User: Which surface of the target does this nanobody cover? The target is the small subunit of bacterial 3-isopropylmalate dehydratase.

Target: MTATPAVPSESTPISGRSWKLGHDIDTDQIIPSQYLVLGSLTQMATHCLETQRTDFAAQCQPGDIVVAGRNFGCGSSREQAPVVLKTLGVGAIVALGYARIFARNAINNALPVIVLPEAEDIPDGHRLSIVLAAGVLNDLDNGRTWKFEPITGLPGKILEAGGLINYLRAEQSA

Starting nanobody: QVQLVESGGGLVQVGGSLRLSCVVSGSVSNIKFMGWYRQAPGKRREMVADINFFGEAEYAGSVKGRFTISRDNAKKTSYLQMNNVKPEDTGVYYCRLFATGIYWGQGTQVTVSS

Computed backbone of the complex, before any changes:
């Protein structure tokens, strides 16, 4: 390598289109179990959320935001669920709440999960801007702004490192 | 119309190296995944390597450590660097693209001579 890699901008907001879902979206709805036998993550990801939003995997753009209700990621502790969302380029999930194991797996794979009591107020298809460190979510299409509790402590450090493996590698090198 | 054109296939000796290229032509945006798959005679088409928009790669266990996938988003091109090839690597190598749908190239033959 002939140059030092650029340090990522910590102030860069997560920006993307909202993909609104309902309540109790379980891991089978995120990635149906029939596709877990496929040979790769990218093959599985083409089926992500296909029973909820048929066109999600094909139309999702890097930075897009999944908006959901309560208990997102419930059901089995299917580690592939947050990973397929991340590999499609989902920038963050915004929901009323999460199954505990799903949220942990998402953070470990560098996928931000945001708890927002007002998540149901976010319209489908709107352009959103999220500043994680500030705990601010803006709807760029209607000008509404919401506050959320920033992700801090160990989960925050894991996100900043780009996932659990990266975090552990950095700790051992220190 | 989207077309995927593979190149770089051919005959290679055991232990040798070969570099495959896949150029995507036509009007396509938001290329989420690019990958290389292979098919030996009488077998199913199987994943060799996949790479997402962020450059994160995944490999079949049989090629990990020997093959490297990369992509150039500006040129809409993916590459498969095949090192230390084995007879088991012989087959037709297909480029795969996921964007608005799944697209496949026509394939390029790789033959590992022993």
């Amino acid at each position: 390598m002939t140059a030092t890699p650029a340090v990522p901008s910590e102030s860069t907001p997560i920006s993307g289109r909202s993909w609104k879902l309902g309540h109790d979206i379980d891991t089978d709805q995120i990635i149906p179990s029939q596709y877990l036998v496929l040979g790769s993550l990218t093959q599985m990801a083409t089926h992500c959320l296909e029973t909820q939003r048929t066109d999600f995997a094909a139309q999702c753009q890097p930075g897009d935001i999944v908006v959901a209700g309560r208990n997102f990621g419930c059901g089995s502790s299917r580690e592939q669920a947050p990973v397929v969302l991340k590999t499609l380029g989902v920038g963050a999930i915004v929901a009323l709440g999460y199954a505990r194991i799903f949220a942990r797996n998402a953070i470990n794979n560098a996928l931000p999960v945001i708890v927002l009591p007002e998540a149901e107020d976010i319209p489908d298809g709107h352009r959103l801007s999220i500043v994680l460190a500030a705990g601010v979510l803006n709807d760029l299409d209607n000008g509404r702004t919401w506050k959320f509790e920033p992700i801090t402590g160990l989960p925050g450090k894991i996100l900043e490192a780009g996932g659990l493996i990266n975090y552990l590698r950095a700790e051992q090198s220190a | 119309q989207v077309q995927l054109v593979e190149s770089g296939g051919g005959l290679v000796q055991v232990g040798g190296s070969l570099r495959l290229s896949c150029v995507v032509s036509g009007s396509v945006s938001n290329i989420k995944f690019m990958g290389w798959y292979r098919q030996a005679p009488g077998k199913r088409r199987e994943m060799v390597a996949d790479i997402n928009f962020f450059g994160e790669a995944e490999y079949a266990g049989s090629v990990k450590g020997r093959f490297t996938i990369s992509r150039d988003n500006a040129k809409k091109t993916s590459y498969l660097q095949m090192n230390n090839v084995k007879p088991e690597d012989t087959g037709v190598y297909y480029c795969r693209l996921f964007a608005t749908g799944i697209y496949w190239g026509q394939g390029t033959q790789v033959t590992v001579s022993s």

Model: It covers three neighbouring stretches of helix and loop on the target: Ser40 to Thr46, Ala57 to Pro62, and Thr87 to Gly89. They offer small side chains, hydroxyls and exposed backbone. All structures and outcomes here come from computation, not experiment. Numbering is sequential along each chain, with no antibody scheme, and each variant is compared with the working design, the best so far.

User: What happens with Phe33→Glu, Phe98→Tyr, Ala99→Lys and Thr100→Ala in the binder?

Model: In CDR1, Phe33 rests against target Thr42, Ala45, Thr46, Thr87 and Leu88. In CDR3, Phe98 meets target Thr46, Ala57 and Ala58, while Ala99 and Thr100 graze that last residue. The variant comes out far behind in the prediction, with no reliable pose. Burying a charge in place of Phe33 is a plausible cause, though the mutations cannot be separated.

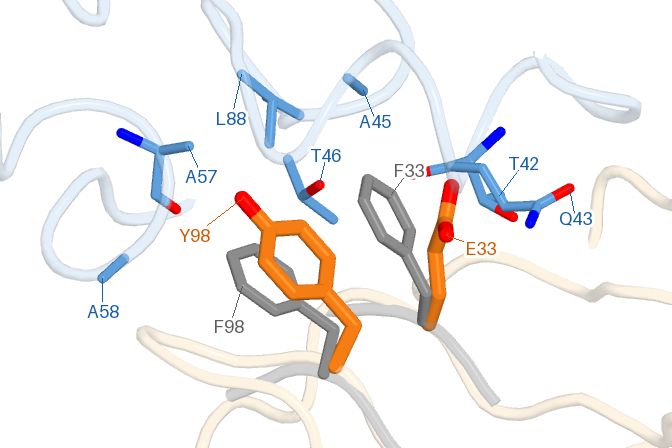
Phe33→Glu and Phe98→Tyr overlaid on the earlier pose near target Thr42, Thr46 and Leu88, with old side chains gray, new ones orange and target residues blue. Only one of the repeated predictions is pictured each time, with dashes for its possible hydrogen bonds; the text counts only contacts that most of the models share.

User: What about Asp50→Val, Glu58→Met, Arg96→Trp and Phe98→Val?

Model: In CDR2, Asp50 hydrogen-bonds to target Ser40 and Thr42, and Glu58 to the backbone of target Leu41. Arg96 brushes target Gln43 and Thr46, beside the patch under binder Phe98. This set is far inferior by the score and cannot be placed confidently. Losing both carboxylates may leave that polar stretch without partners.

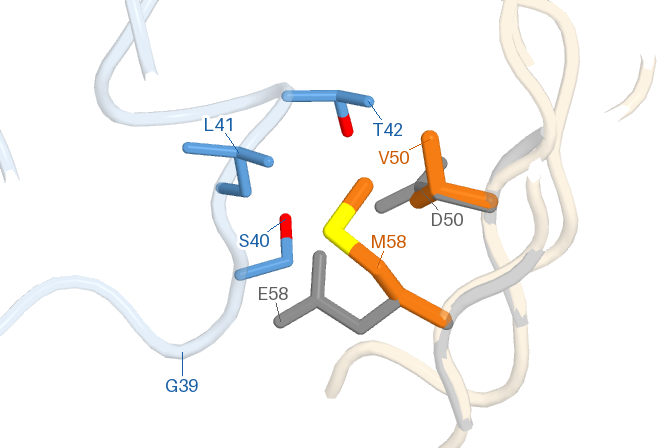
Glu58→Met and Asp50→Val overlaid on the earlier pose, beside target Ser40, Leu41 and Thr42.

User: And Asn30→Thr, Asp50→Ser, Arg96→Asp and Thr100→Leu?

Model: Asn30 bonds to the backbone of target Cys60 and touches Gln61. Asp50 holds the two target hydroxyls, while Arg96 and Thr100 make glancing contacts. The variant comes out behind in the prediction. Its pose is uncertain, but serine may be too short to replace binder Asp50.

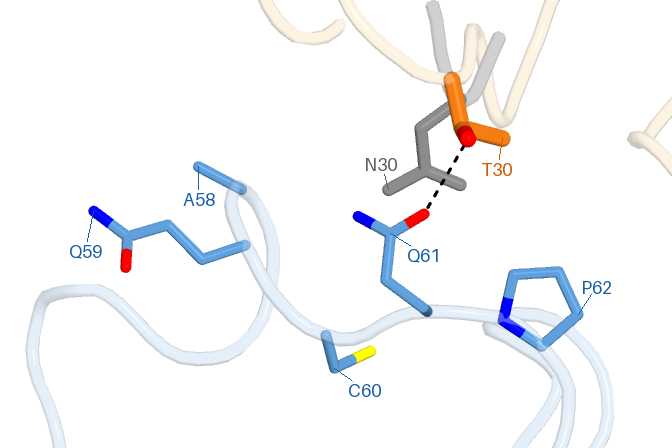
Asn30→Thr beside target Cys60, Gln61 and Pro62.

User: What does Lys32→Val do alone?

Model: Lys32, in CDR1, donates hydrogen bonds to the backbone of target Ala57, Ala58 and Cys60. Valine is far inferior by the score, and no dependable pose emerges. Those carbonyls probably need a long side chain with a positive tip, and valine supplies neither reach nor charge.

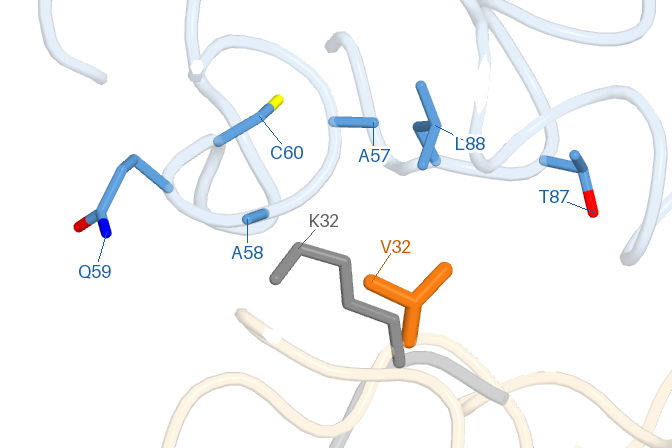
Lys32→Val overlaid on the earlier pose, near target Ala57, Ala58 and Cys60.

User: How about Asn30→Val, Phe53→Tyr, Phe54→Trp and Gly55→Leu?

Model: Asn30 contacts target Cys60 and Gln61. In CDR2, Phe53 lies on target Pro62 and Phe54 on target Gly89, while Gly55 has no steady partner. This variant comes out ahead in the prediction and becomes the working design.

Val30 and Tyr53 both lie against target Pro62, and Leu55 reaches target Pro5. Trp54 covers target Lys86 and Gly89 and hydrogen-bonds to the Lys86 backbone. Elsewhere, binder Glu56 gains a salt bridge to that lysine, and binder Arg96 a bond to target Thr42. Binder Phe33 loses target Ala45 and Leu88, and binder Asn52 trades its bond to target Thr87 for packing. Broader nonpolar contact and the new polar links probably outweigh the losses, though no single mutation can take the credit.

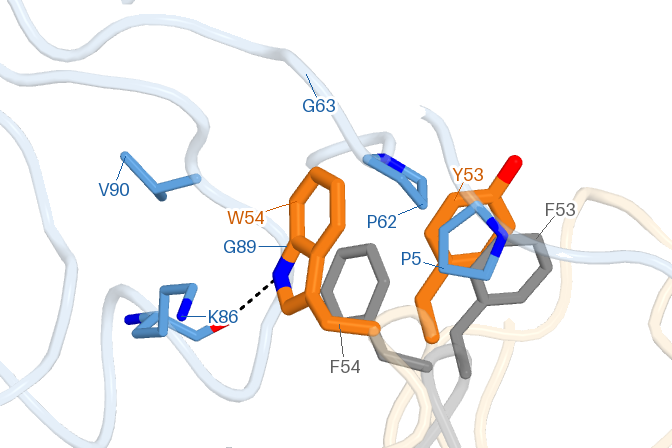
Phe54→Trp and Phe53→Tyr near target Pro62, Lys86 and Gly89.

User: What about Glu56→Asp?

Model: Glu56 forms the salt bridge with target Lys86. The variant comes out about level in the prediction, so glutamate stays. Aspartate makes the same bridge, suggesting that either length serves.

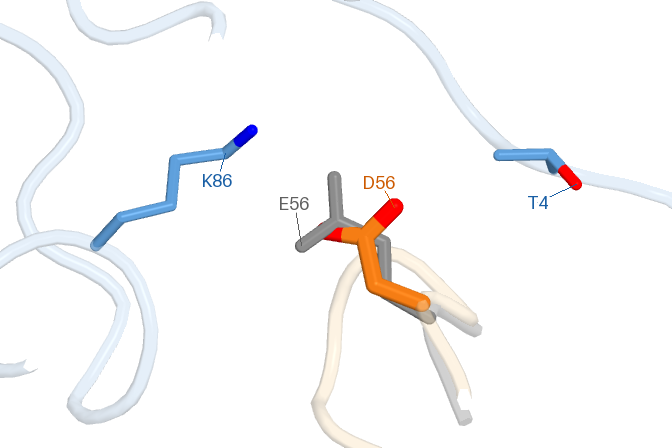
Glu56→Asp beside target Thr4 and Lys86.

User: And Val30→Asn, Asn52→Leu, Trp54→Phe and Leu55→Gly?

Model: On the target, Val30 touches Pro62, Asn52 touches Thr87, Trp54 holds Lys86 and Gly89, and Leu55 meets Pro5. By the score, the result is far inferior. It has no trustworthy pose. Three mutations restore starting residues and may give up the added packing, but leucine at binder position 52 could also contribute.

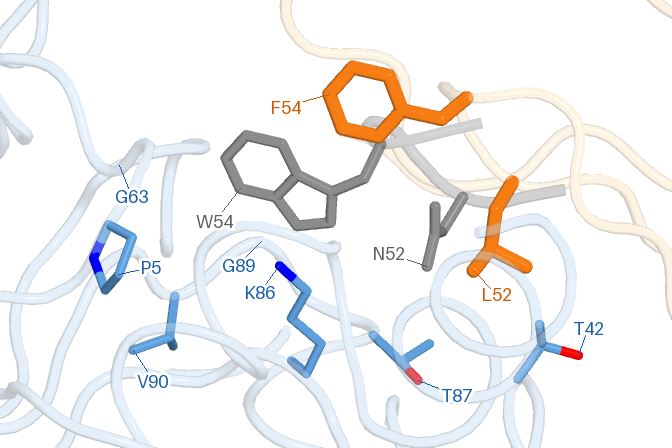
Trp54→Phe and Asn52→Leu near target Lys86, Thr87 and Gly89.

User: How do Tyr53→Phe, Trp54→Phe, Glu58→Asp and Thr100→Val fare?

Model: Tyr53 sits on target Pro62, Trp54 and Glu58 bond to the target backbone at Lys86 and Leu41, and Thr100 skims target Ala58. Together the mutations come out far behind in the prediction, leaving the pose unresolved. Both backbone bonds may suffer, since phenylalanine lacks the indole NH and aspartate has less reach.

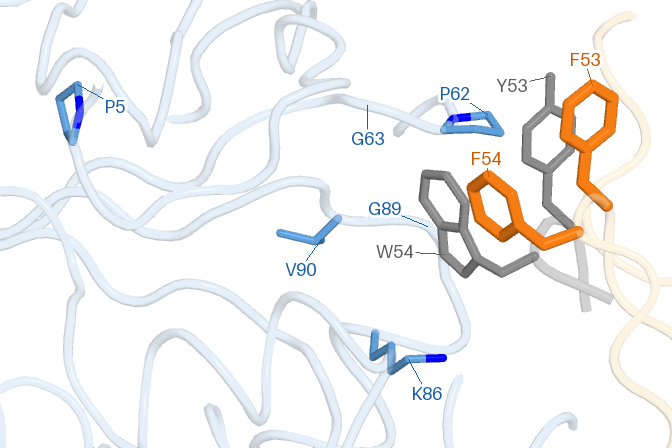
Trp54→Phe and Tyr53→Phe near target Pro62, Lys86 and Gly89.

User: What of Lys32→Asn, Leu55→Glu, Arg96→Lys and Phe98→Tyr?

Model: Lys32 bonds to the target backbone around Cys60, Leu55 touches target Pro5, and Arg96 bonds to target Thr42. Phe98 now lies against target Thr46, Ala57 and Leu88. The variant is far inferior by the score, with no convincing placement. Losing Lys32 could be enough, given the valine result, although the other mutations may add to it.

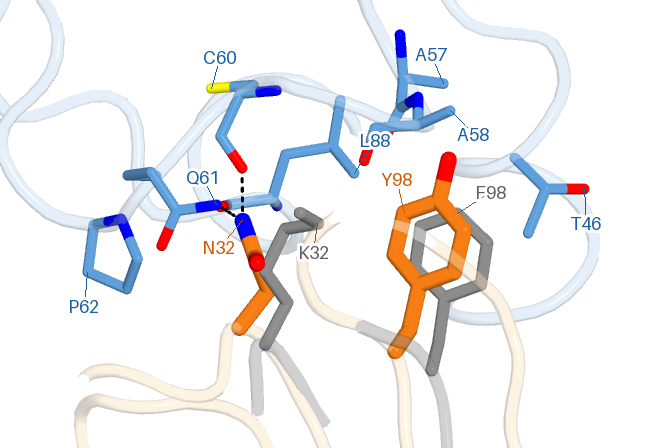
Lys32→Asn and Phe98→Tyr near target Thr46, Ala57 and Cys60.

User: What about Ala57→Thr in the binder?

Model: The binder's own Ala57, in CDR2, has no steady contact with the target. Threonine is superior by the score and joins the working design. It has no steady partner either, so the contacts do not explain the gain.

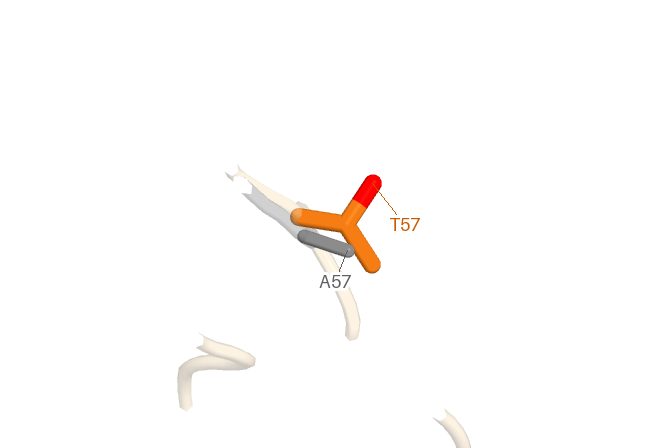
Binder Ala57→Thr, with no target residue close enough to draw.

User: And Glu56→Asp on this background?

Model: Glu56 both leans on target Lys86 and pairs with its charge. The two designs are about equal by the score, and glutamate again stays. Aspartate keeps the salt bridge without the packing, so the charge pairing seems to matter more.

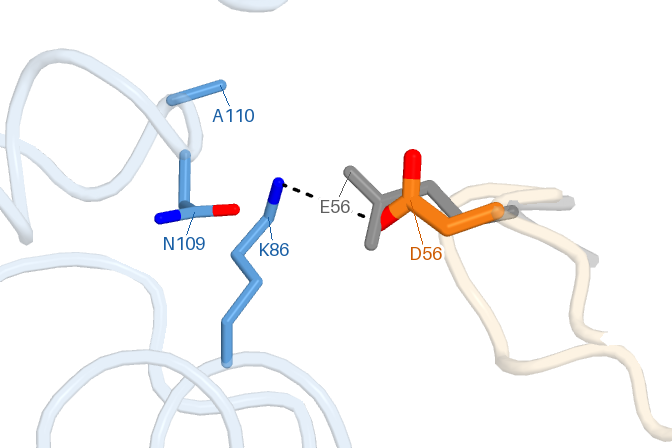
Glu56→Asp near target Lys86, Asn109 and Ala110.

User: What comes of Asp50→Asn, Phe98→Ile, Ala99→Thr and Thr100→Val?

Model: Asp50 bonds to target Thr42, and Phe98 covers target Thr46, Ala57 and Leu88. Ala99 and Thr100 lightly touch the target around Ala58. In the prediction this variant comes out far behind, and its pose is unreliable. The lost charge may matter, as may three consecutive β-branched residues, whose side chains fork close to the backbone and could distort CDR3.

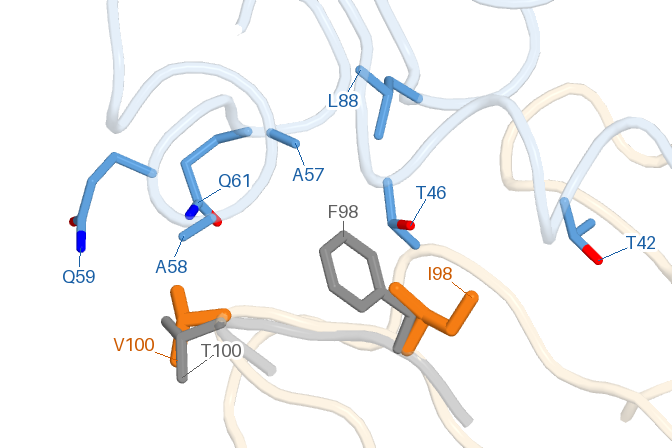
Phe98→Ile and Thr100→Val overlaid on the earlier pose, near target Thr46, Ala57 and Ala58.

User: How does Phe98→Met do?

Model: The ring sits among target Thr46, Ala57 and Leu88. Methionine comes out ahead in the prediction and is carried forward. It keeps the contacts with Thr46 and Ala57, while binder Lys32 gains contact with target Pro62 and binder Asp50 regains its bond to target Ser40. A flexible nonpolar chain may let the surrounding interface settle more closely.

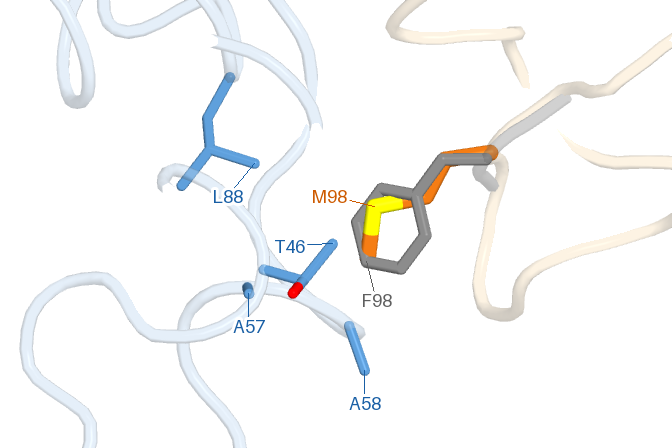
Phe98→Met among target Thr46, Ala57, Ala58 and Leu88.

User: And Trp54→Phe by itself?

Model: Trp54 now spans target Ala6, Lys86, Gly89 and Gly91, and bonds to the Lys86 backbone. Phenylalanine is far inferior by the score. It touches only Lys86 and Gly89 and makes no hydrogen bond, and binder Asp50 loses its bond to target Ser40. This isolates the value of tryptophan, which probably lies in its broad ring and its NH donor.

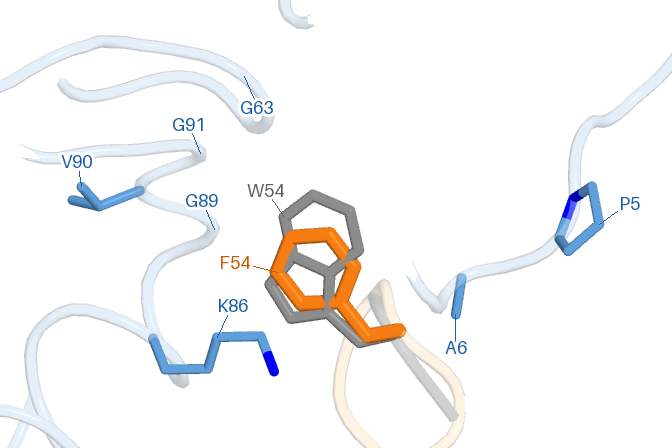
Trp54→Phe near target Ala6, Lys86, Gly89 and Gly91.

User: What about Met98→Thr?

Model: Met98 rests on target Thr46 and Ala57. With threonine, the design comes out far behind in the prediction and has no settled pose. A short, polar side chain probably cannot fill a space that both methionine and phenylalanine reach.

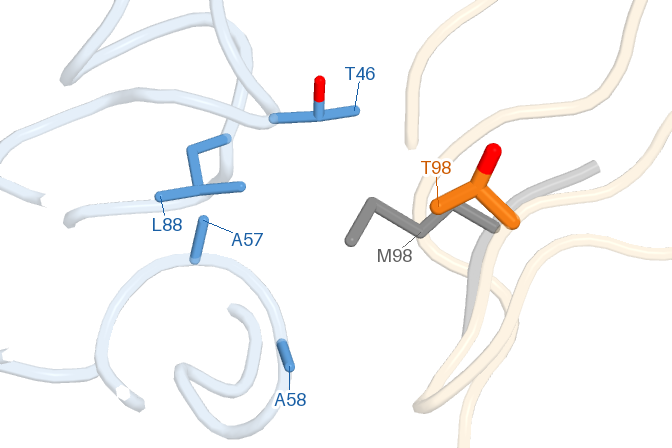
Met98→Thr near target Thr46, Ala57 and Leu88.

User: And Lys32→Met?

Model: Lys32 bonds to the backbone of target Ala58 and Cys60 and lies along Cys60, Pro62 and Leu88. This variant is far inferior by the score, and its placement is uncertain. Methionine keeps much of the length, so lysine's charged, hydrogen-bonding tip appears to be what counts.

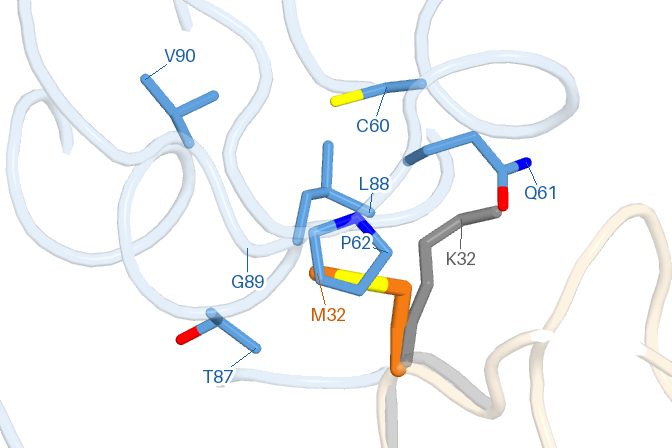
Lys32→Met overlaid on the earlier pose, near target Cys60, Pro62 and Leu88.

User: How about Val30→Asn, Trp54→Tyr, Thr100→Ser and Gly101→Asn?

Model: Val30 meets target Pro62, and Trp54 covers the patch around target Lys86 and Gly89. Thr100 grazes target Ala58, while Gly101 has no lasting contact. The combination comes out far behind in the prediction, without a credible pose. Tyrosine, like phenylalanine, may be a poor substitute for the indole, though its effect is not isolated.

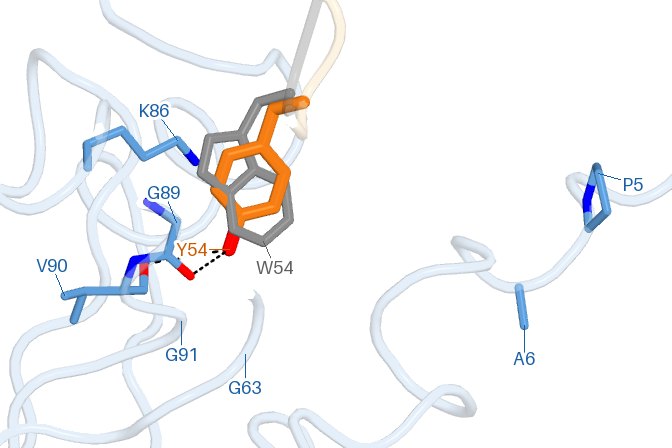
Trp54→Tyr near target Ala6, Lys86 and Gly89.

User: What happens with Ser29→Asn, Asp50→Glu, Tyr53→Phe and Thr100→Leu?

Model: Ser29 brushes target Gln61, Asp50 bonds to target Ser40 and Thr42, Tyr53 touches target Pro5 and Pro62, and Thr100 skims target Ala58. By the score, this variant is far inferior. Glu50 keeps both bonds, Phe53 keeps only Pro62, Asn29 has no steady partner, and Leu100 merely grazes the target. These modest changes do not readily explain so large a drop, although the longer acid may fit with some strain.

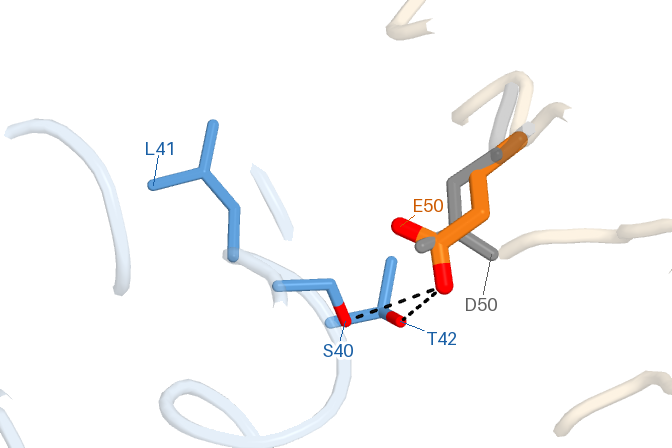
Asp50→Glu beside target Ser40, Leu41 and Thr42.

User: Which design is best overall?

Model: It is the working design carrying Asn30→Val, Phe53→Tyr, Phe54→Trp, Gly55→Leu, Ala57→Thr and Phe98→Met. It comes out far ahead of the start in the prediction, and its interface is modelled with confidence.

Final nanobody: QVQLVESGGGLVQVGGSLRLSCVVSGSVSVIKFMGWYRQAPGKRREMVADINYWLETEYAGSVKGRFTISRDNAKKTSYLQMNNVKPEDTGVYYCRLMATGIYWGQGTQVTVSS

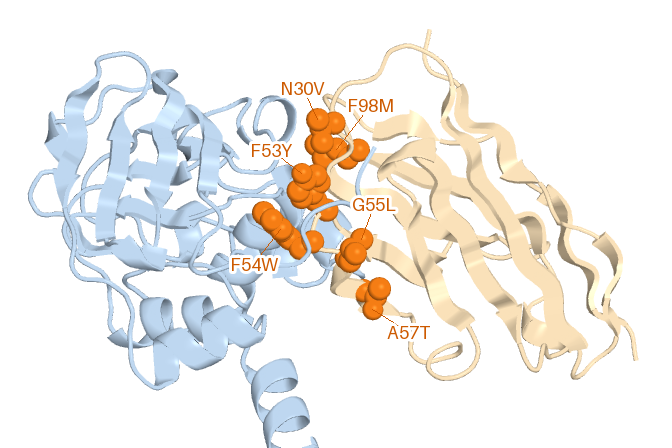
The whole final complex, with the target pale blue, the binder pale orange and side chains that differ from the start as orange spheres.

User: So what does this target want from a binder?

Model: The predictions favor side chains that satisfy its exposed backbone and cover its small residues. Single mutations give the clearest evidence at three binder positions: lysine at 32 for the carbonyls of target Ala58 and Cys60, tryptophan at 54 for the patch around target Lys86 and Gly89, and flexible, nonpolar methionine at 98 against target Thr46 and Ala57. Either acid at binder position 56 pairs with target Lys86, and threonine at 57 is favored for reasons that remain unclear.

Grouped mutations give weaker support to binder Asp50 and Glu58 facing target Ser40 to Thr42, to binder Phe33 and Arg96 at target Thr42, and to binder Val30, Tyr53 and Leu55 over the target's prolines.

The predictions argue against an uncharged residue at binder position 32, a smaller ring at 54 and a short, branched side chain at 98. They also suggest caution in replacing the acids at 50 and 58, since every variant that does so comes out behind.